Designing a minibinder against a plant mitogen-activated protein kinase

The target was a mitogen-activated protein kinase from Mesangiospermae.

Target sequence: MLDREIFTEYGEASQYEIQEVVGKGSYGVVASAIDTHTGERVAIKKMTNIFEHVSDATRILREIKLLRLLKHPDIVEIRHIMLPPSPREFKDIYVVFELMESDLHQVIKLNNDLTPEHHQFFLYQLLRALKYIHAGNVFHRDLKPKSILANADCKLKLCDFGLARVSFSNAPSAIFWTYTPAIDIWSIGCIFAELLTGKPLFPGKNVVHQLELITDLLGTPSAESIARISNEKARKYLSSMRKKRPIPFSKKFPDVDRSALRILERLLAFDPKDRPSAEEIRFSQTIV

Starting binder sequence: MTREQKLFYLFAQALKFIYENSTFSPRLEISFEFEEDDDGDDDDDVTLKLTDEDGNEVIFEVEE

Folding the sequences together gives this model.
């Protein structure tokens, strides 16, 4: 059921013709609409419950700031923000986005027949987006299949920049986010593995469980790599664990071709310093 | 105004500023700051502060 009352309070209601509610999240309801001036389909998000935790409000403001600054075909675009006409009217705030039909979580879940060409095109777009944001010193920090929007034509766009950070290259006290570019590369490795196998690579229930799963595949990291870890609980666990040998990726992923395995191995290096940048990753024309 | 109404007021003002001033510093620290000058419950004073990397600040207050 369309709810045209969502948009009648803020300017000309006729600019956006509401079609249907397409989802809801922790911060609001999303509806599809047509911009009657351009003919374009848009998503309109009505913001609700944004002050349950004050940190949620600051995350929204940071996300809008970053999306306003970032202009790239692989990044979701804000088209319009509709505010109450008076600062003392406590009515809803709406954000208008370009419409995307789905997300990568749904694409993986609903499609058993994605081809290697699909996987490579998805990886290419994700790396292209990362090259762009990392060149601007923006680190997403929360990349996962649900944060990657998708259309039927296989176009991908990054969203969910609420945890993203901007860094200065000359900030030596930034130890907590020195892994930030590499954390995005790691996430792409996990996403690529999920694309190839259809299931999450490291579905840990907590930090220790995830470290168990990671070390089951990659083996015990070197003492030097462990020493660079800032989280004391993780460092303590890794230092005290029994030594594990790595599992060959050809054994872990028996149905994945060798060129894709080599890419996975690079993206999933345990030590962040051993991971390539998005720019350093090369796509081969030998994709089959 | 309730605390939630003050937060909403400040949020809307900051949102408008951020959207309209895209050339303002790309790195922002954003904080809601609460001040319990009175009885310290339903009528707490609250401000919203944006701080750039050079220490420049923009402060939003609920206007009387």
């Amino acid at each position: 059921m369309l709810d045209r009352e969502i948009f009648t309070e803020y300017g000309e209601a006729s600019q956006y013709e509401i079609q249907e509610v397409v989802g809801k999240g922790s911060y609001g309801v999303v509806a599809s609409a047509i911009d009657t001036h351009t003919g374009e389909r848009v998503a309109i998000k009505k913001m609700t419950n944004i002050f349950e935790h004050v940190s949620d409000a600051t995350r929204i403001l940071r996300e809008i700031k970053l999306l306003r600054l970032l202009k790239h075909p692989d990044i979701v675009e804000i088209r319009h923000i509709m505010l109450p006409p008076s600062p003392r009217e406590f009515k809803d705030i709406y954000v208008v986005f370009e419409l995307m039909e789905s997300d990568l979580h749904q694409v993986i879940k609903l499609n058993n027949d994605l081809t290697p060409e699909h996987h490579q095109f998805f990886l290419y777009q994700l790396l292209r987006a990362l090259k762009y944001i990392h060149a601007g010193n923006v680190f997403h920090r929360d990349l996962k299949p649900k944060s990657i929007l998708a259309n039927a034509d296989c176009k991908l766009k990054l969203c969910d920049f609420g945890l993203a950070r901007v860094s200065f290259s000359n900030a030596p006290s930034a130890i907590f986010w020195t892994y930030t570019p590499a954390i995005d590369i790691w996430s792409i490795g996990c996403i690529f593995a999920e694309l190839l196998t259809g299931k999450p690579l490291f579905p840990g229930k907590n930090v220790v469980h995830q470290l168990e799963l990671i070390t089951d595949l990659l083996g015990t990291p070197s003492a030097e790599s462990i020493a660079r870890i800032s989280n004391e609980k993780a460092r303590k666990y890794l230092s005290s664990m029994r030594k594990k040998r790595p599992i060959p990726f050809s054994k872990k992923f028996p149905d994945v071709d060798r060129s894709a395995l080599r890419i996975l191995e690079r993206l999933l290096a345990f030590d962040p310093k051993d991971r390539p940048s998005a720019e350093e990753i090369r796509f081969s024309q030998t994709i089959v | 105004m309730t605390r939630e109404q003050k937060l909403f007021y400040l949020f809307a003002q900051a949102l408008k500023f951020i959207y309209e001033n895209s050339t303002f510093s790309p790195r922002l620290e954003i904080s809601f700051e609460f001040e319990e000058d009175d009885d310290g419950d339903d009528d707490d004073d609250v401000t919203l502060k944006l701080t750039d990397e050079d220490g420049n600040e923009v402060i939003f207050e609920v206007e009387e």

All structures and binding effects described here, however plausible, were computed rather than measured.

The first candidate carried F11L, S22Y and E63G, and was predicted to bind far worse than the starting binder, which remained the working design. Binder Phe11, on the helix, had nestled among target Met47, Ile50, Phe51, Ala57, Ile60, Leu61 and Ile93. Leucine may have underfilled this hydrophobic pocket, but the complex could not be modelled reliably, and the two loop mutations may also have contributed.

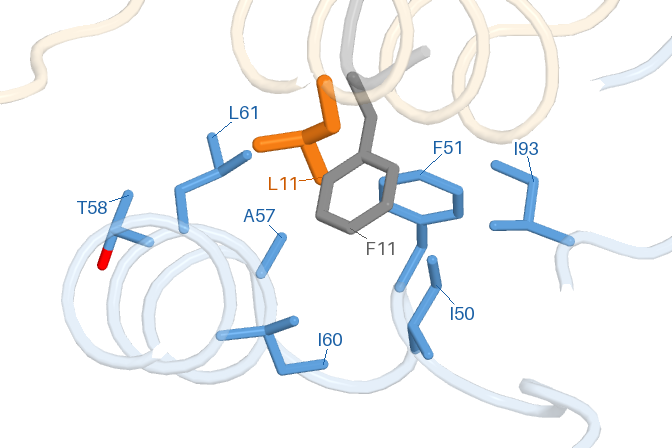
F11L overlaid on the earlier pose, with the old side chain gray, the new one orange, and target residues including Phe51, Leu61 and Ile93 blue. In every panel, a dashed line is a polar contact in that particular model; a bond that most other predictions lack is treated as absent in the text.

The L7N, F34L and E64Y candidate was expected to bind less tightly than the working design and was dropped. Binder residue 7 still lay against target Phe51, although a polar amide probably suited that ring less than leucine had. Binder residue 34 shifted from target Val54 to Phe51, while residue 64 still only grazed target Arg88.

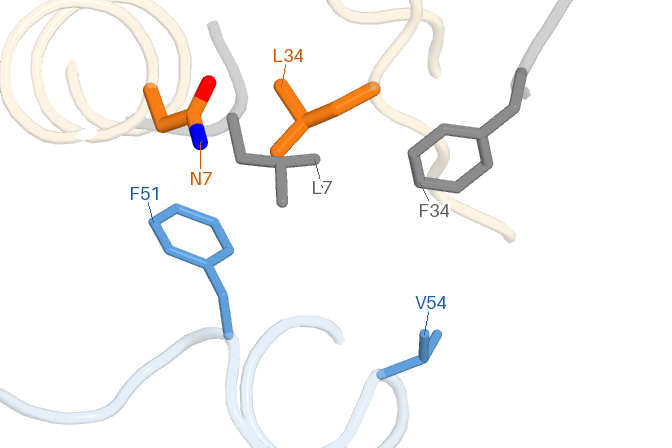
L7N and F34L beside target Phe51 and Val54.

Carrying M1L and F11Y, the binder was predicted to attach far less firmly, and neither mutation was kept. Binder Met1 had rested on target Phe90, but no dependable placement emerged for the new candidate. Tyrosine adds only a hydroxyl to binder Phe11, yet burying that group in a nonpolar pocket could have been costly.

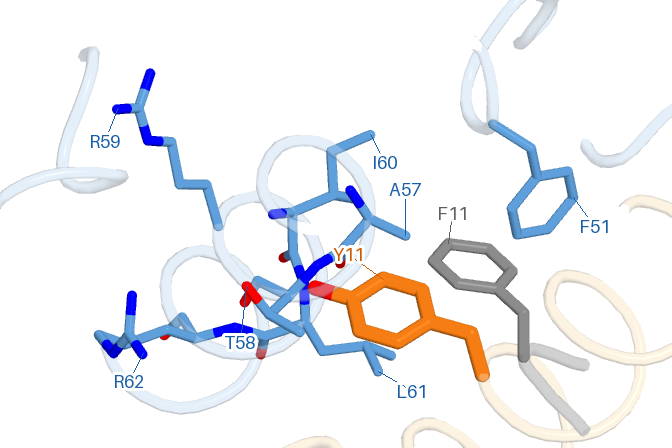
F11Y overlaid on the earlier pose, near target Phe51, Ala57, Ile60 and Leu61.

With L7R, F24Y and F32R, the next candidate performed far worse in the predictions and was discarded. Binder Leu7 had covered target Phe51, and binder Phe32 had lain across target Val54, Ala57 and Thr58. Arginines plausibly brought unwelcome charge to these largely nonpolar patches, though the new arrangement was uncertain. Binder Phe24 had made a backbone hydrogen bond to target Lys65, which tyrosine could in principle preserve.

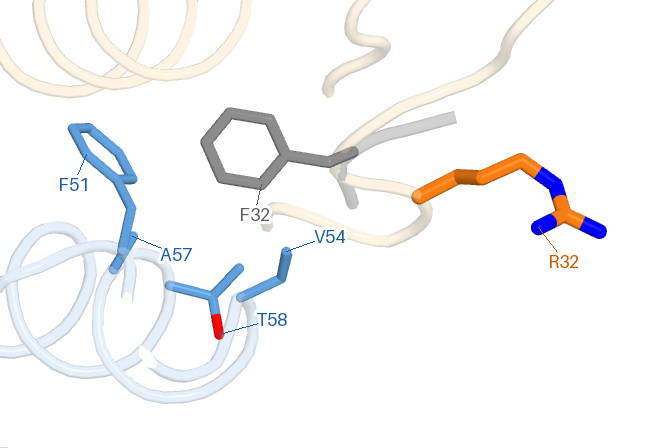
F32R overlaid on the earlier pose, near target Val54, Ala57 and Thr58.

For F11R with E64M, the predicted outcome was much looser binding, so the working design stood. The binder found no convincing position. Since its Glu64 had been peripheral, the likelier cause was the charge introduced at position 11, facing the target's hydrophobic pocket.

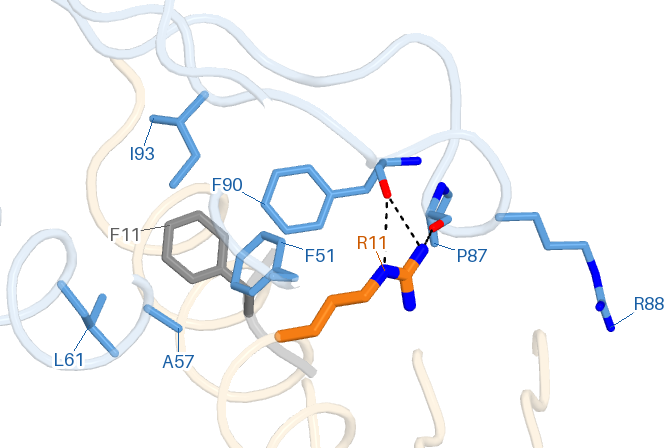
F11R with target Phe51, Leu61, Phe90 and Ile93.

In the F8Y and S25I candidate, modelled binding was about as strong as before, and the pair was not adopted. Binder Tyr8 kept the ring's contacts with target Phe51, Pro84 and Phe90, exchanged Lys91 and Ile93 for Pro87, and hydrogen-bonded to the Pro84 backbone. Here a hydroxyl had a partner, which may explain why it was tolerated. Binder residue 25 lost only a faint contact with target Lys65.

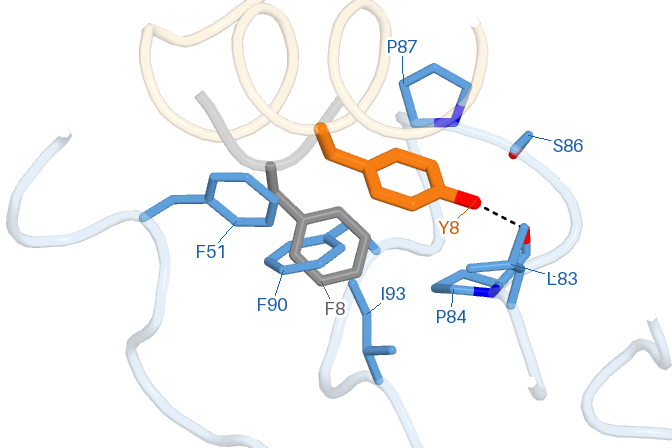
F8Y among target Phe51, Pro84, Pro87 and Phe90.

Relative to the working design, R27K with E63Y was predicted to bind about the same and was left behind. Binder Lys27 reached target Val166 but no longer Phe168. Binder residue 63 kept its hydrogen bond to target Arg88, understandably, since that bond used the binder's backbone.

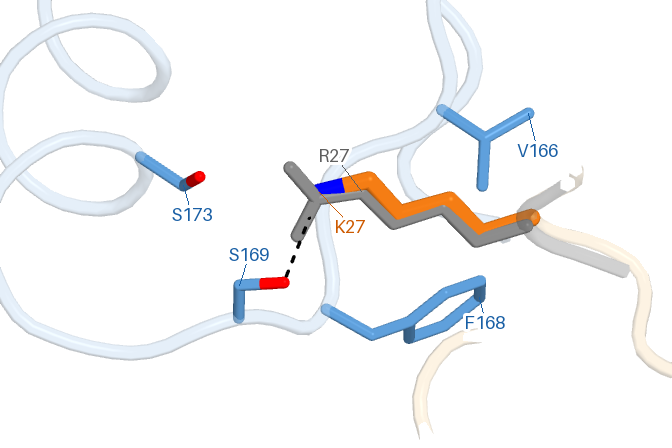
R27K near target Val166 and Phe168.

The I18H, R27Q and E64I candidate was expected to bind less tightly and was rejected. The binder settled in a different pose. Its Ile18 had leaned on target Leu61 and Lys65, whereas His18 engaged target Arg68, and its Gln27 had no lasting partner. Losing a hydrophobic helix contact may have encouraged the shift. Binder residue 64 stayed marginal.

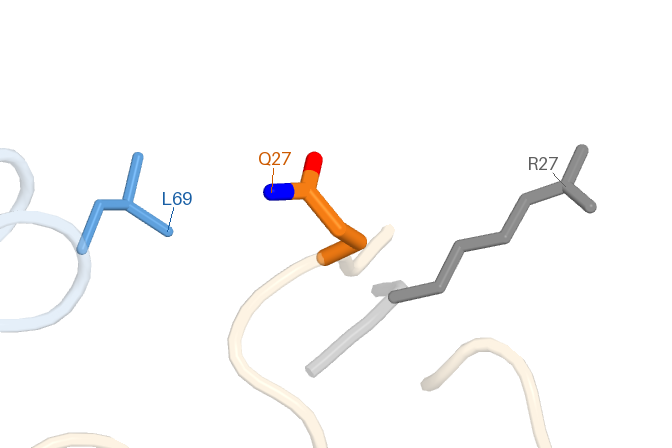
R27Q near target Leu69, with the old binder overlaid on the new pose.

Carrying L15D, Y19L and E63L, the binder was predicted to attach far less firmly, and the mutations were abandoned. Binder Leu15 had fitted against target Leu61, Ile64 and Ile81. In an altered pose, Asp15 formed a salt bridge with target Arg68 and a hydrogen bond to the Ile81 backbone. Binder residue 19 lost its hold on target Arg68 and Ile81, and residue 63 its bond to target Arg88. The new polar interactions apparently could not repay these losses.

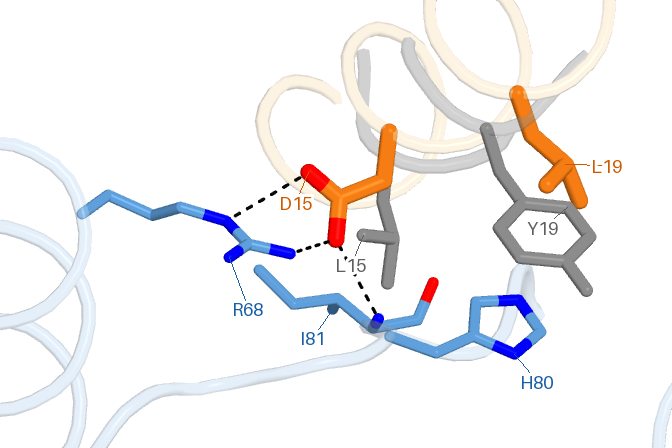
L15D and Y19L near target Arg68, His80 and Ile81, with the old binder overlaid on the new pose.

E4N with L15A performed far worse in the calculations and was not retained. Binder Glu4 had merely brushed target Phe51, so suspicion fell on position 15, where alanine scarcely reached target Leu61, Ile64 and Ile81. Together with the aspartate result, this suggested a need for hydrophobic bulk.

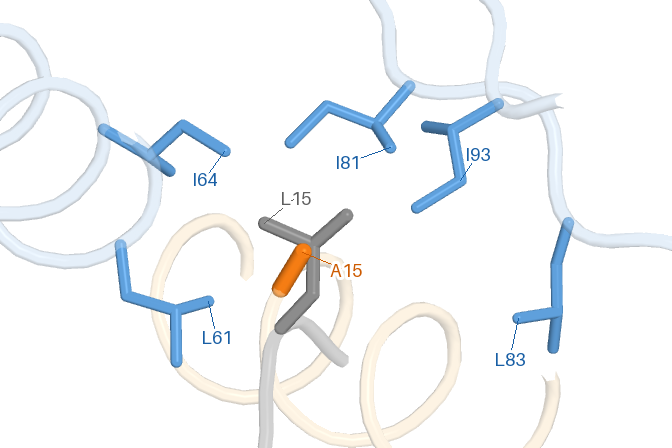
L15A facing target Leu61, Ile64 and Ile81.

For R27G with D43G, predicted binding was on par with the working design, which stayed in place. Removing the binder's Arg27 side chain left little contact with target Val166 and Phe168, suggesting that it had contributed little. Binder residue 43 had no persistent target contact in either form.

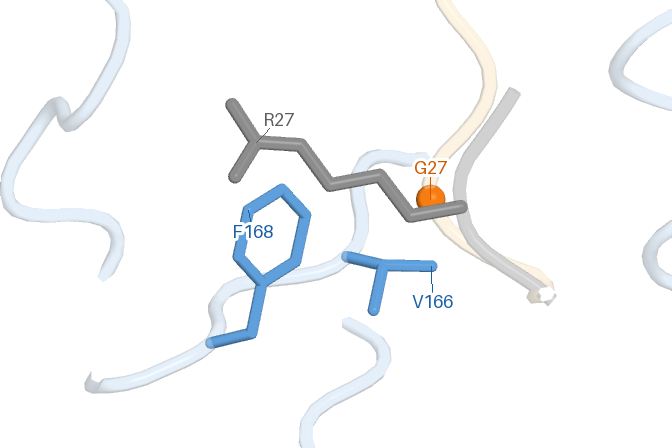
R27G beside target Val166 and Phe168.

In the F11W and I30T candidate, computed binding was far weaker, and both mutations were dropped. No trustworthy pose was available to explain why. Tryptophan may have been too large for the pocket around binder Phe11, while threonine offered less nonpolar surface where binder Ile30 had met target Thr58, Leu61 and Arg62.

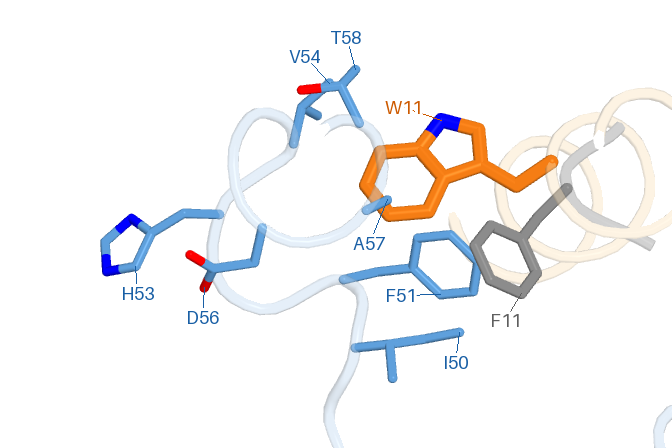
F11W overlaid on the earlier pose, near target Ile50, Phe51, Val54 and Ala57.

Relative to the working design, A14T, P26E and F32M together were predicted to bind far worse and were set aside. Binder Ala14 had sat against target Leu61, where branched threonine might crowd, and methionine removed the flat ring covering target Val54, Ala57 and Thr58. Replacing binder Pro26 might also have loosened its loop. Without a reliable complex, these remained possibilities.

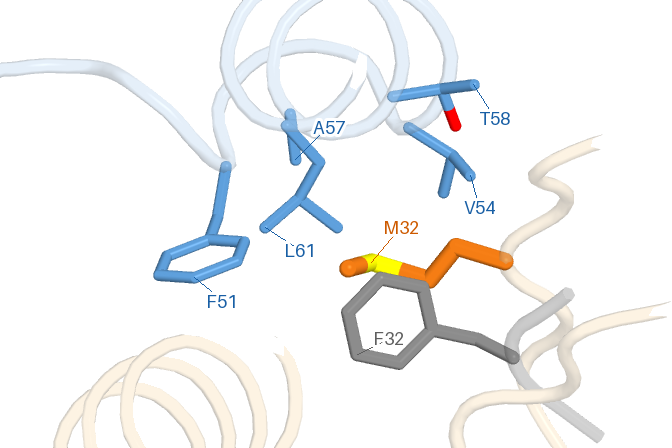
F32M with target Val54, Ala57 and Thr58.

The Y19W and R27H candidate was expected to bind more tightly, and it became the working design. Binder Trp19 preserved the backbone hydrogen bond to target Arg68 and the packing against Arg68 and Ile81, while also reaching Ile78. Binder residue 27 moved from target Val166 and Phe168 to Arg165. The broader ring at position 19 was a plausible source of the gain, although neither mutation was tested alone.

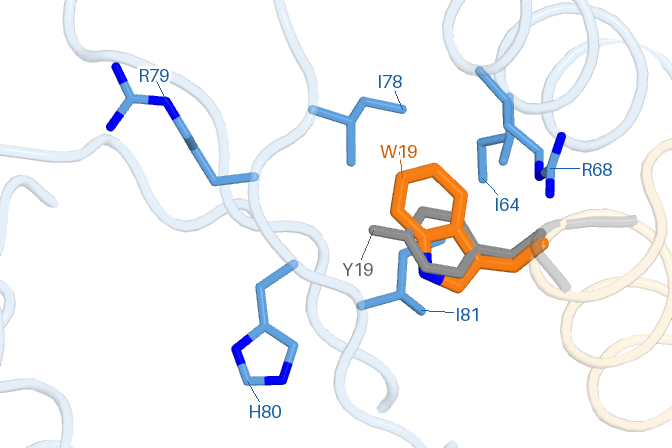
Y19W among target Ile64, Arg68, Ile78 and Ile81.

With N21S, S25G and E64R added, the binder was predicted to attach more firmly, and all three joined the working design. Their own contacts did not explain this: binder Ser21 had no stable partner, while Gly25 and Arg64 only skimmed target Lys65 and Arg88, respectively. Nearby, however, binder Pro26 now rested on target Val166, and binder His27 hydrogen-bonded to that residue's backbone. Glycine may have let the loop settle closer.

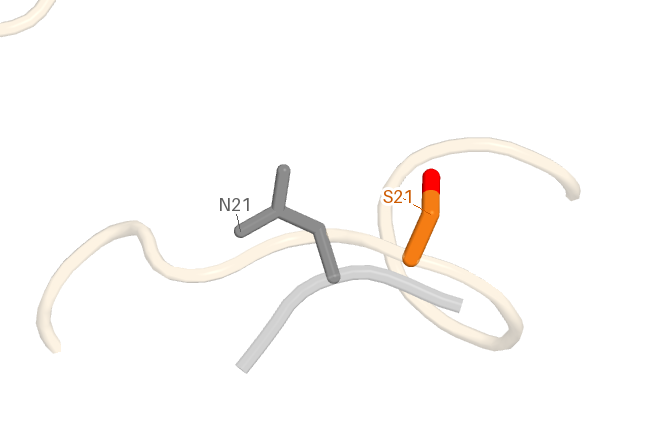
N21S, with no target residue close enough to be drawn.

The F8A, S22D and L28F candidate performed far worse than this working design in the predictions and was discarded. Binder Ala8 still touched target Phe51 and Phe90 but lost Pro84 and Ile93, and binder Met1 and Gln5 also let go of target Phe90. Binder residue 22 traded a backbone hydrogen bond with target Arg68 for a salt bridge, and binder Phe28 reached target Arg62 as well as Lys65. These additions seemingly could not offset the missing ring.

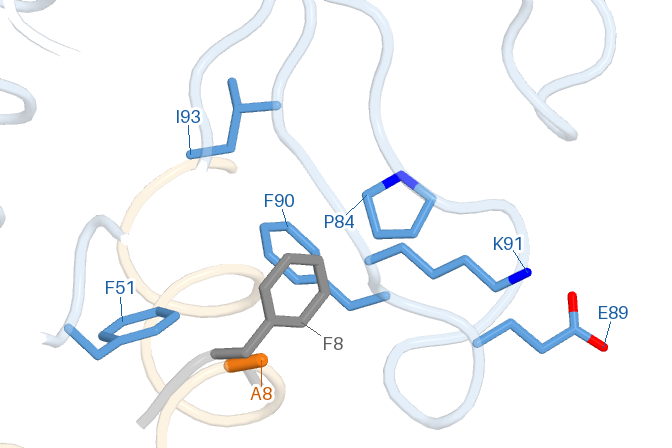
F8A among target Phe51, Pro84, Phe90 and Ile93.

For I18L with S22D and L28F, the predicted outcome was looser binding, leaving the working design unchanged. Binder Leu18 kept target Leu61 and Lys65 but lost Ile64, and its backbone hydrogen bond moved from target Arg68 to Lys65. Binder Asp22 again paired with target Arg68, and binder Phe28 gained target Leu61 and Arg62, while binder Ile30 and Phe32 lost target Arg62 and Thr58, respectively. New contacts may thus have displaced useful ones. Because this candidate shared two mutations with the previous one, the comparison suggested that F8A cost more than I18L.

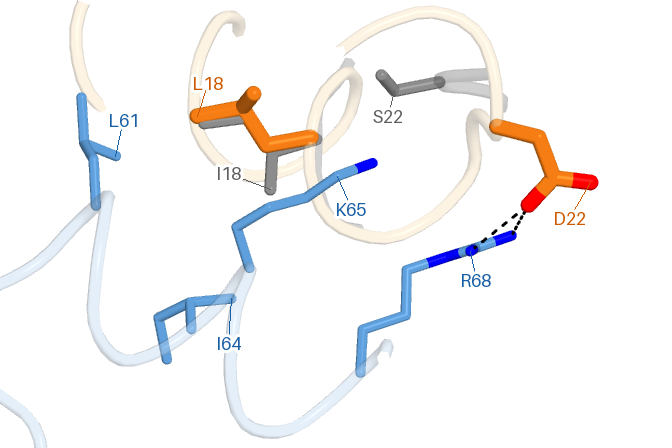
I18L and S22D beside target Leu61, Ile64, Lys65 and Arg68.

The best design overall carried Y19W, N21S, S25G, R27H and E64R, and was predicted to bind far better than the starting binder.

Final sequence: MTREQKLFYLFAQALKFIWESSTFGPHLEISFEFEEDDDGDDDDDVTLKLTDEDGNEVIFEVER

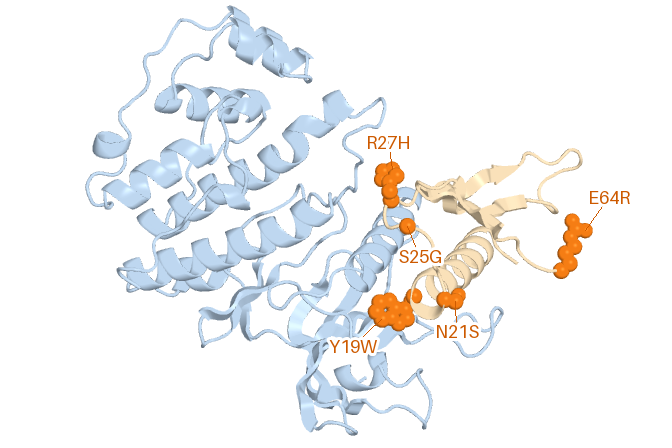
The final complex, with the target pale blue, the binder pale orange, and side chains that differ from the start as orange spheres.

For this target, the predictions favored a hydrophobic helix face, although mutations always came in groups and individual roles were inferred. On the binder, that meant phenylalanine at position 11 for the pocket around target Phe51, Leu61 and Ile93, and an aromatic ring at position 8 beside target Pro84 and Phe90. It also meant leucine at 15 and isoleucine at 18 against target Leu61 and Ile64, with tryptophan at 19 reaching target Ile78 and Ile81. Binder Leu7, the small Ala14, and strand residues Ile30 and Phe32 completed the nonpolar surface.

The predictions left more freedom in the binder's loops, especially at position 27, and favored a loop lying close to target Val166. They disfavored every candidate that replaced binder Phe11, as well as those that shrank the main hydrophobic side chains or put charge among them, even when a new salt bridge formed.